The target is the Integrase SAM-like N-terminal domain-containing protein from Streptococcus.

Target sequence: MTVRKTKSGKWTVDVSNGFHPITQKRIRIIRKGLKSKKEALELEQHIRVVELKEKQFDLVVTTDMLFDLLEEDDLKNGRKISYTSTQRNNYERHIKPYFKNTNLNKLTYDHIFEFREYLKTKTKKQNEKRL

Starting nanobody, numbered sequentially like the target: EVQLVESGGGLVQPGGSLRLSCAASDYTLSNKFVGWYRQAPGKGREFVAAISGSDNTYYADSVKGRFTISRDNSKNTVYLQMNSLRAEDTAVYYCAAISLSYGLDAYWGQGTQVTVSS

The two are predicted to dock like this:
């Protein structure tokens, strides 16, 4: 259970966020000593929405590497090859020269999400410009 | 248990060559994004080279033209061929399997020492 009462009358939040895809270790955040069920449920929501998204990743990638990772993720999630090919062509011709394959560090989940949204917006504008 | 094991490091003279291997057990490297990183004493971990799941390759400027990353799926292994080695290439070299499943994360090997010295 994600929220449970202990024998002391305090509440514990135990959030599982699946398994790491490589190590297969469970991803868990545990917080103890909460005074009420309401406080524990609010903390659970905060953990799921905020803390898991704000984690900084200790891995350096370039902008070109991040694009390839996102393209691979799109294909795994059912995007058609025609879609990803169009995104690749626009990236290579119009976006890649702008970023100059710069090194990216201390990325968070939100940074990656924002980059993905940026790529979608730029691709849409470039396609409209060509038509 | 997933394990990445680097091998092929050693002592070599300037201008020499080494081939590093990153082999996996209980994990298939085919179609996976794999990178090589290095760390010299007193320095941060530096990107060296990577190969994407579709075999696109990436190189740091400092190694372009000298290093080549490749994949052999039949051996479940990724290689880093290092030619024209220089003293500044001295470091512990790590391979990493890179994923977007939980943001941006990696599973690291133990590392293999490369020393370039006359």
């Amino acid at each position: 259970m994600t929220v449970r009462k202990t024998k002391s009358g305090k509440w514990t939040v135990d959030v599982s966020n699946g398994f790491h895809p490589i190590t297969q270790k469970r991803i868990r955040i545990i917080r103890k000593g909460l005074k009420s069920k309401k406080e524990a449920l609010e903390l659970e929501q905060h953990i799921r929405v905020v803390e898991l998204k704000e984690k900084q990743f200790d891995l350096v990638v370039t902008t070109d590497m991040l694009f390839d990772l996102l393209e691979e993720d799109d294909l795994k999630n059912g995007r058609k090859i025609s879609y990803t090919s169009t995104q690749r062509n626009n990236y290579e011709r119009h976006i890649k020269p702008y970023f100059k394959n710069t090194n990216l560090n201390k990325l968070t989940y939100d940074h990656i999400f924002e980059f993905r949204e940026y790529l979608k917006t730029k691709t849409k504008k470039q396609n409209e410009k060509r038509l | 248990e997933v394990q990445l094991v680097e091998s092929g490091g050693g002592l070599v003279q300037p201008g020499g060559s080494l081939r590093l291997s990153c082999a996996a057990s209980d994990y298939t490297l085919s179609n996976k994004f794999v990178g090589w990183y290095r760390q010299a004493p007193g320095k941060g971990r530096e990107f060296v080279a990577a190969i994407s799941g579709s075999d696109n390759t990436y190189y740091a400027d400092s190694v372009k033209g000298r290093f080549t990353i490749s994949r052999d799926n039949s051996k479940n292994t990724v290689y880093l061929q290092m030619n024209s080695l220089r003293a500044e290439d001295t470091a512990v070299y790590y391979c990493a399997a890179i994923s977007l499943s939980y943001g941006l994360d990696a599973y690291w090997g133990q590392g293999t020492q490369v020393t370039v010295s006359s």

Every structure and binding outcome here is a computer prediction, not a measurement.

Relative to the starting binder, our reference until a design improves on it, is the G103L and A106K variant predicted to bind more tightly or more loosely? Far more loosely. In the binder's CDR3, G103 grazes target F57, Y109 and I112, while A106 packs against target L59. The variant has no reliable pose, but added bulk or a charge beside that leucine could be responsible.

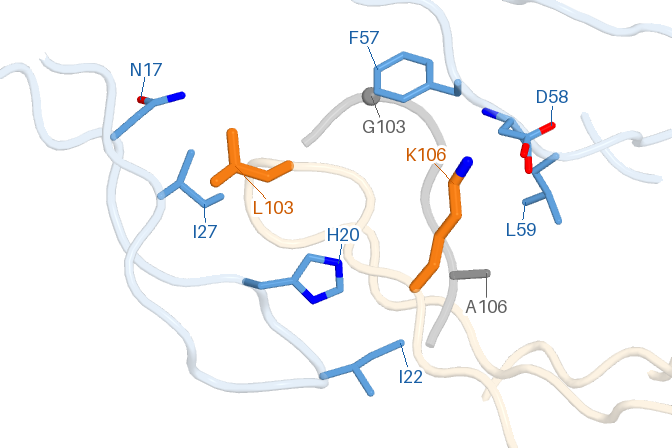
G103L and A106K are overlaid on the reference pose near target F57, D58 and L59, with old side chains gray, new ones orange and target residues blue. Only one of the repeated predictions is pictured each time, with dashes for its possible hydrogen bonds; only those that persist from model to model count as bonds in the text.

Is predicted binding impaired by F33H with S101V? Yes, severely. F33 in CDR1 lies against M65, D68 and L69 on a target helix, and S101 in CDR3 touches target P21. The model cannot place this design confidently. Histidine may be too polar for the methionine and leucine, though the valine could also contribute.

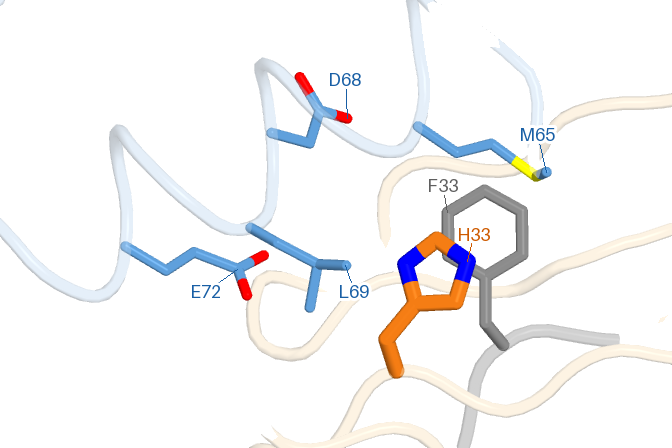
F33H is shown with target M65, D68, L69 and E72.

How would you characterise the modelled effect of F33I with S54Y? Unfavourable: binding suffers. Isoleucine keeps position 33 hydrophobic but branches close to the backbone, while tyrosine enlarges a CDR2 residue that only brushes target E72. With the pose uncertain, either misfit is possible.

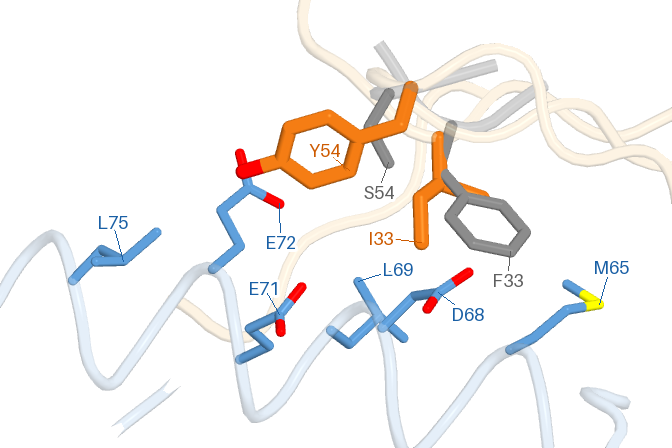
F33I and S54Y are shown with target M65, D68, L69 and E72.

Would I98P with S99Q make the binder better? Probably not; it looks far worse. I98 in CDR3 touches both target L59 and L69, whereas S99 hardly reaches target P21 and I22. No dependable pose emerges. Proline plausibly gives up the hydrophobic bridge and restricts the loop's backbone.

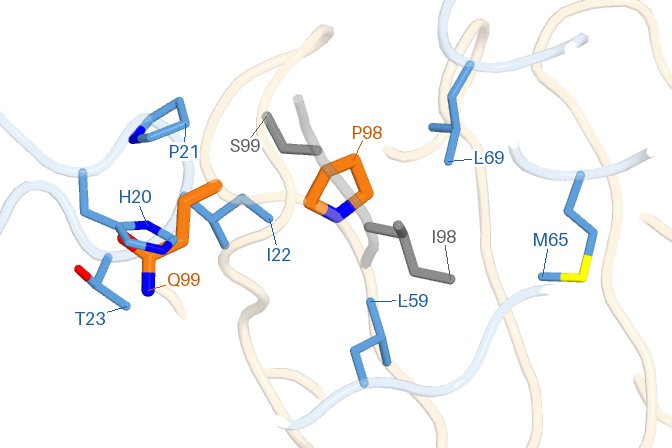
I98P and S99Q are overlaid on the reference pose near target P21, I22, L59 and L69.

With Y27W and Y58S, should we expect tighter or looser binding? Much looser. Y27 in CDR1 rests on target I22. Y58 in CDR2 packs against target D64 and M65 and hydrogen-bonds to D68. Serine is probably too short to do both jobs, but the pose is unresolved and the larger tryptophan may share the blame.

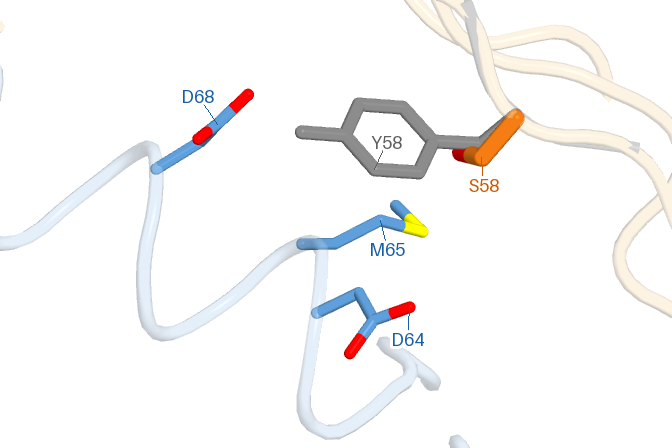
Y58S is overlaid on the reference pose beside target D64, M65 and D68.

Do S101K and L104Y impair predicted binding? Yes, they do. In CDR3, position 101 leaves target P21 and barely reaches target K76. L104 lies against target F57, L59 and V61; tyrosine keeps only L59 of these and adds L107 and I112. The binder shifts, and its Y102 also loses P21. The ring may fit this hydrophobic patch less well than leucine.

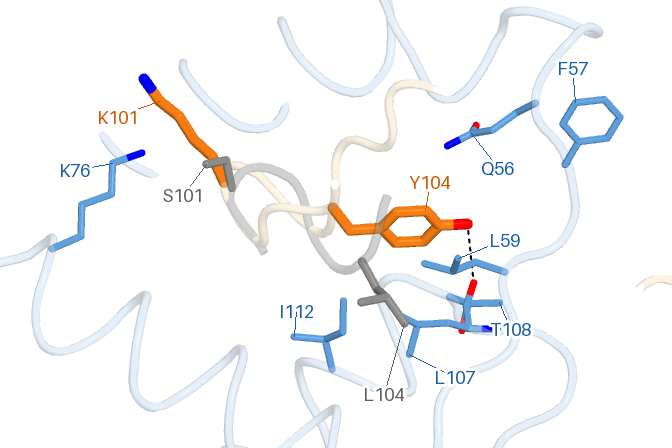
S101K and L104Y are shown near target F57, L59, K76, L107 and I112, with the old binder overlaid on the new pose.

What is the computed effect of L100W with G103W? Unfavourable: binding weakens. L100 in CDR3 nestles against target L69 and L70, and G103 has no side chain to accommodate. Two tryptophans may overcrowd the loop's binding face, although the model offers no firm pose to confirm it.

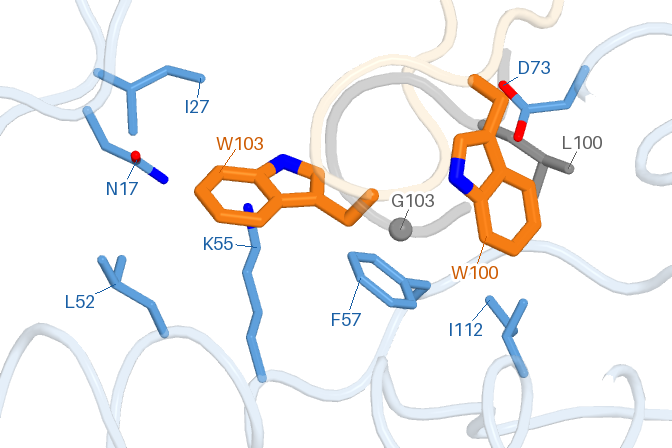
L100W and G103W are overlaid on the reference pose near target F57, D73 and I112.

Would F33N with Y102I improve the binder? Probably not; it looks worse. N33 still touches target M65 and L69 and hydrogen-bonds to the M65 backbone. In CDR3, Y102 packs on target F19, P21 and I27, but isoleucine finds no stable partner. The pose moves, and binder K32 and R45 form salt bridges with target E72 and D58, respectively. These apparently cannot offset the losses, which include binder F47, S52 and G53 letting go of target M65, D68 and E72.

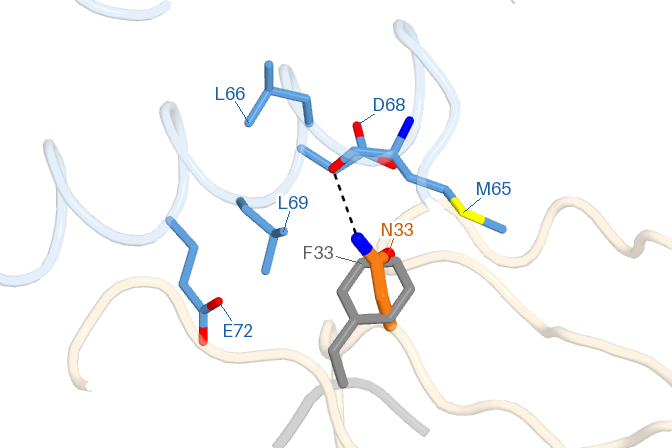
F33N is shown with target M65, D68, L69 and E72.

Is the F33I and S101T variant a tighter or a looser binder in the model? Far looser, with no trustworthy pose. Both new residues branch near the backbone, one where the reference meets target M65, D68 and L69, the other where it meets P21. Isoleucine at 33 has now fared poorly with two different partners, which casts suspicion on it without isolating it.

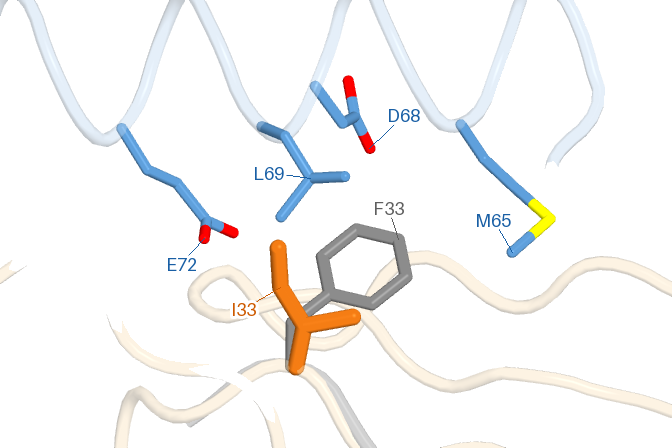
F33I is overlaid on the reference pose beside target M65, D68, L69 and E72.

Is binding expected to suffer from S54A with L100R? Yes, greatly. Alanine is a small change at the edge of the contact with target E72. Arginine brings a charge to where leucine meets target L69 and L70, making it the likelier culprit, though the variant's pose is uncertain.

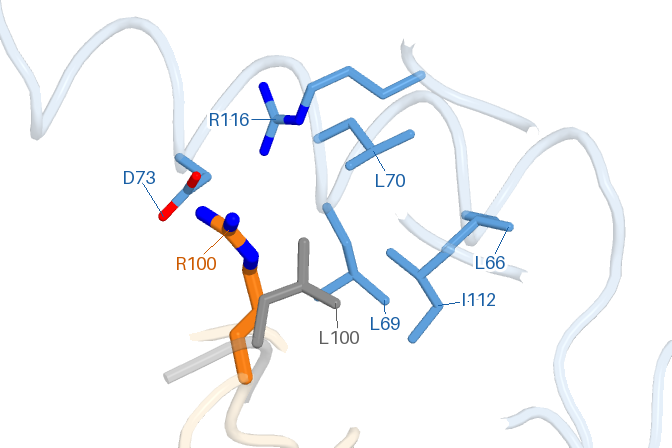
L100R is overlaid on the reference pose near target L69, L70, D73 and R116.

How should we describe the predicted effect of F33Y with Y102F? Strongly unfavourable. One hydroxyl is added beside target M65, D68 and L69, and another is removed from the ring touching target F19, P21 and I27. No convincing pose remains to explain so large a drop. Even conservative substitutions can be costly.

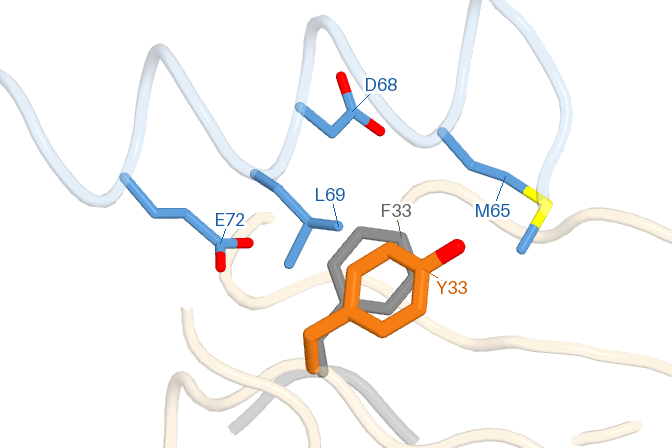
F33Y is shown with target M65, D68, L69 and E72.

Would F33M with D105N make a better binder? Probably, yes. M33 keeps target M65 and L69 while dropping D68, and its flexible, unbranched chain may suit that hydrophobic pair. In CDR3, D105 touches target H20, whereas the neutral asparagine only skims Q56 and L59. Binder L104 gains target L107, and binder Y102 loses target P21. Neither substitution can claim sole credit, and both enter the new reference.

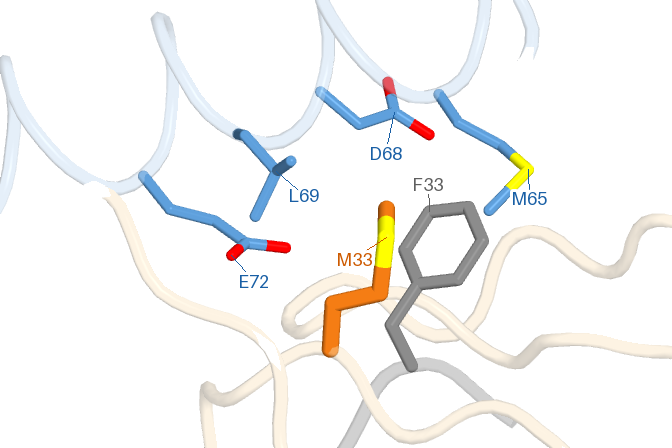
F33M is shown with target M65, D68, L69 and E72.

Against this reference, do G103L and L104F give tighter or looser predicted binding? Looser. L103 makes no lasting contact. F104 trades target L59, V61 and L107 for F57, T108 and Y109, while binder F47 gains target V60 and binder Y58 loses packing on D68. As with tyrosine, an aromatic residue at 104 gives up V61, suggesting that leucine fits better.

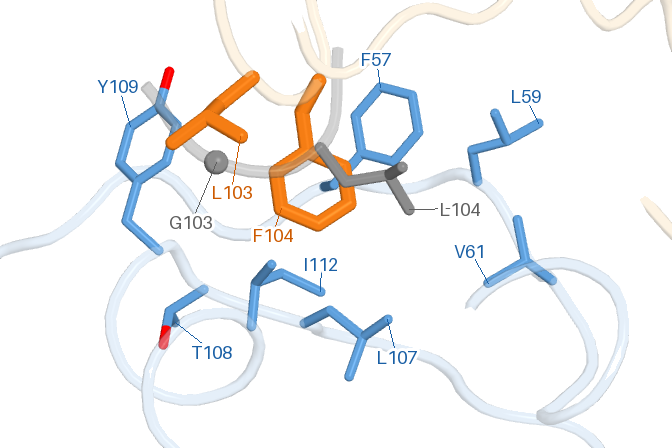
G103L and L104F are shown near target F57, L59, V61, L107, T108 and Y109.

Is modelled binding impaired by Y58H with Y102G? Not at all; it is enhanced. The smaller H58 ring still packs on target D64 and M65 and hydrogen-bonds to D68, and the binder's framework F47 gains target T62. Y102 by now only grazes target Y109, so glycine, which grazes F57, sacrifices little and may let the loop settle. This design becomes the reference, with both substitutions carried forward.

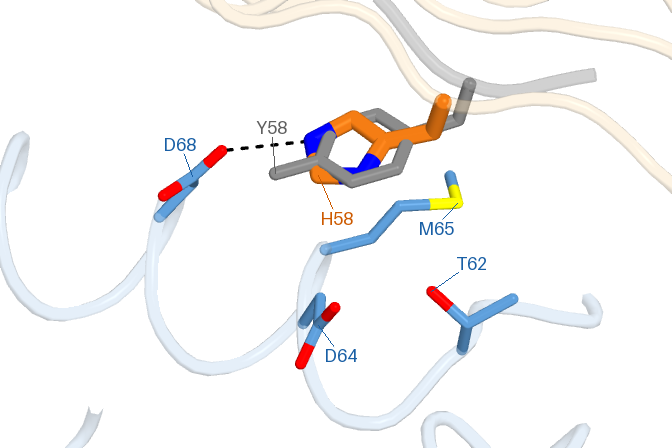
Y58H is shown with target T62, D64, M65 and D68.

What effect do we predict for M33Y with I98M? A strongly unfavourable one. Y33 still touches target M65 and L69, but M98 has little of isoleucine's hold on L59 and L69. The pose shifts: binder L100 gains target D73, while binder F47, A50 and L104 lose target T62, M65 and L59, respectively. Either new shape could be unsettling the hydrophobic centre.

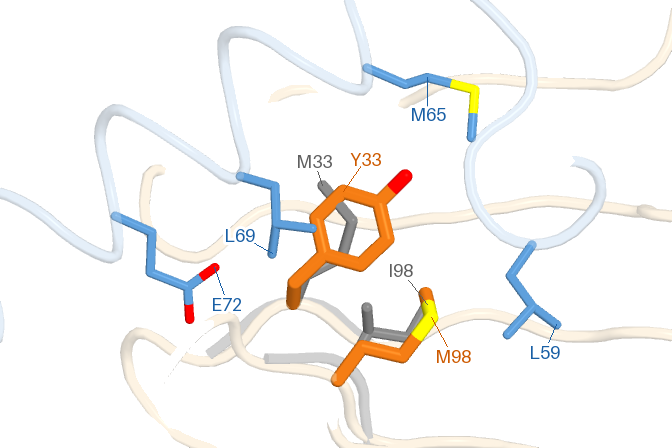
M33Y and I98M are shown near target L59, M65 and L69, with the old binder overlaid on the new pose.

Would S52A with G53K improve binding? Probably not; it looks about the same. In CDR2, alanine packs on target D68 as serine does. K53 adds packing on target E72 and keeps the hydrogen bond to it, which comes from the binder's backbone and needs no particular side chain. The reference stays.

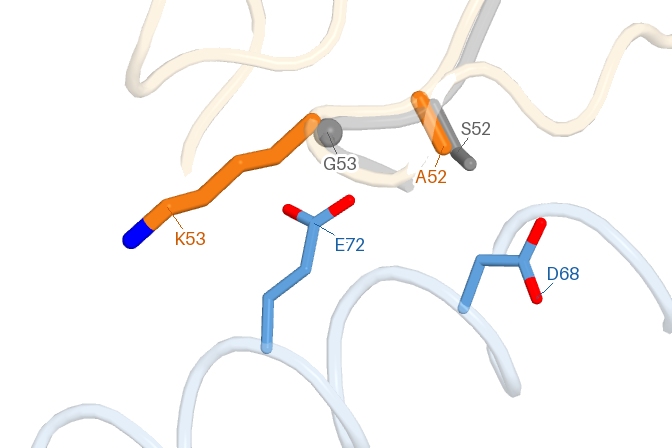
S52A and G53K are shown with target D68 and E72.

Is the N31S and N56R variant computed to bind more tightly or more loosely? Neither; it roughly matches the reference and is not adopted. Position 31 in CDR1 barely touches target E72 with either residue. N56 in CDR2 skims target D68 and R88, while arginine packs against R88, where like-charge repulsion may cancel the added contact.

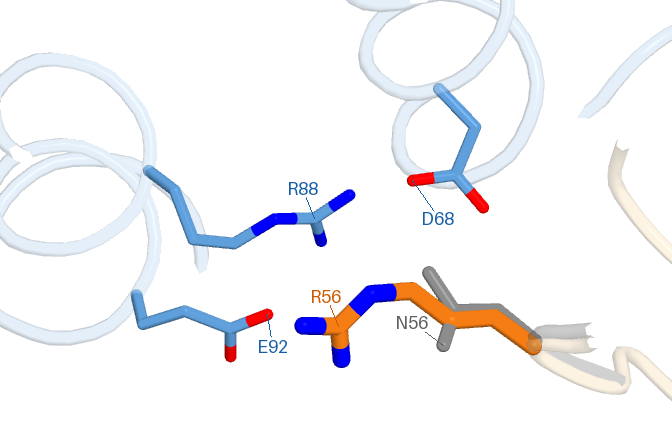
N56R is shown with target D68, R88 and E92.

Do N56Q and A106L impair predicted binding? No, it is essentially preserved. Q56 packs on target D68 and R88, and L106 adds target F57 to L59. Binder F47 and L100 gain target V60 and D73, but binder L104 exchanges target L59 and V61 for Y109. Gains and losses seem to balance, so the reference is kept.

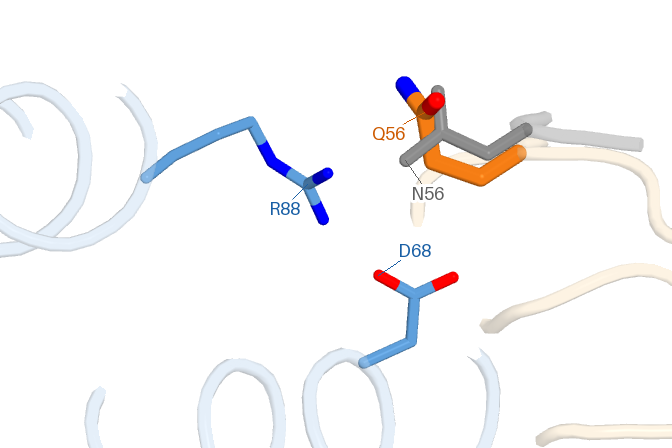
N56Q is shown with target D68 and R88.

The best design overall carries F33M, Y58H, Y102G and D105N. It has a confidently modelled interface and is predicted to bind far better than the starting nanobody.

Final sequence: EVQLVESGGGLVQPGGSLRLSCAASDYTLSNKMVGWYRQAPGKGREFVAAISGSDNTHYADSVKGRFTISRDNSKNTVYLQMNSLRAEDTAVYYCAAISLSGGLNAYWGQGTQVTVSS

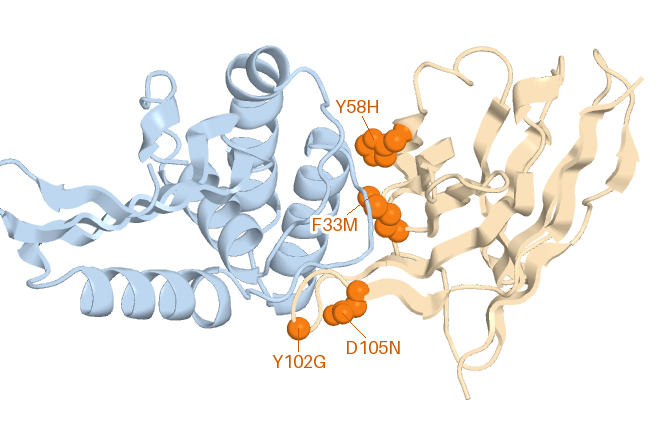
The whole final complex is shown with the target pale blue, the binder pale orange and the side chains that differ from the start as orange spheres.

What, then, does this target want? The predictions favour hydrophobic cover for its helical M65, L69 and L70 and for F57, L59 and V61 in the preceding loop. On the binder, that means flexible M33 and aliphatic I98, L100 and L104, supported by A50, A106 and the framework aromatics Y37, F47 and W108. Hydrogen bonds complete the site: binder H58 to target D68, the binder's G53 backbone to target E72, and binder Y37 to the target's V60 backbone. The starting contacts with target F19 to I27 appear dispensable.

Because substitutions come in pairs, single-position preferences remain inferences. The predictions favour keeping binder positions 102 and 103 small and a hydrogen-bonding ring at 58. They discourage tyrosine, histidine, asparagine or isoleucine at 33, proline or methionine at 98, charge or bulk at 100, and aromatics at 104. Positions 31, 52, 53 and 56 tolerate the substitutions tried, but extra contacts there bring no predicted gain.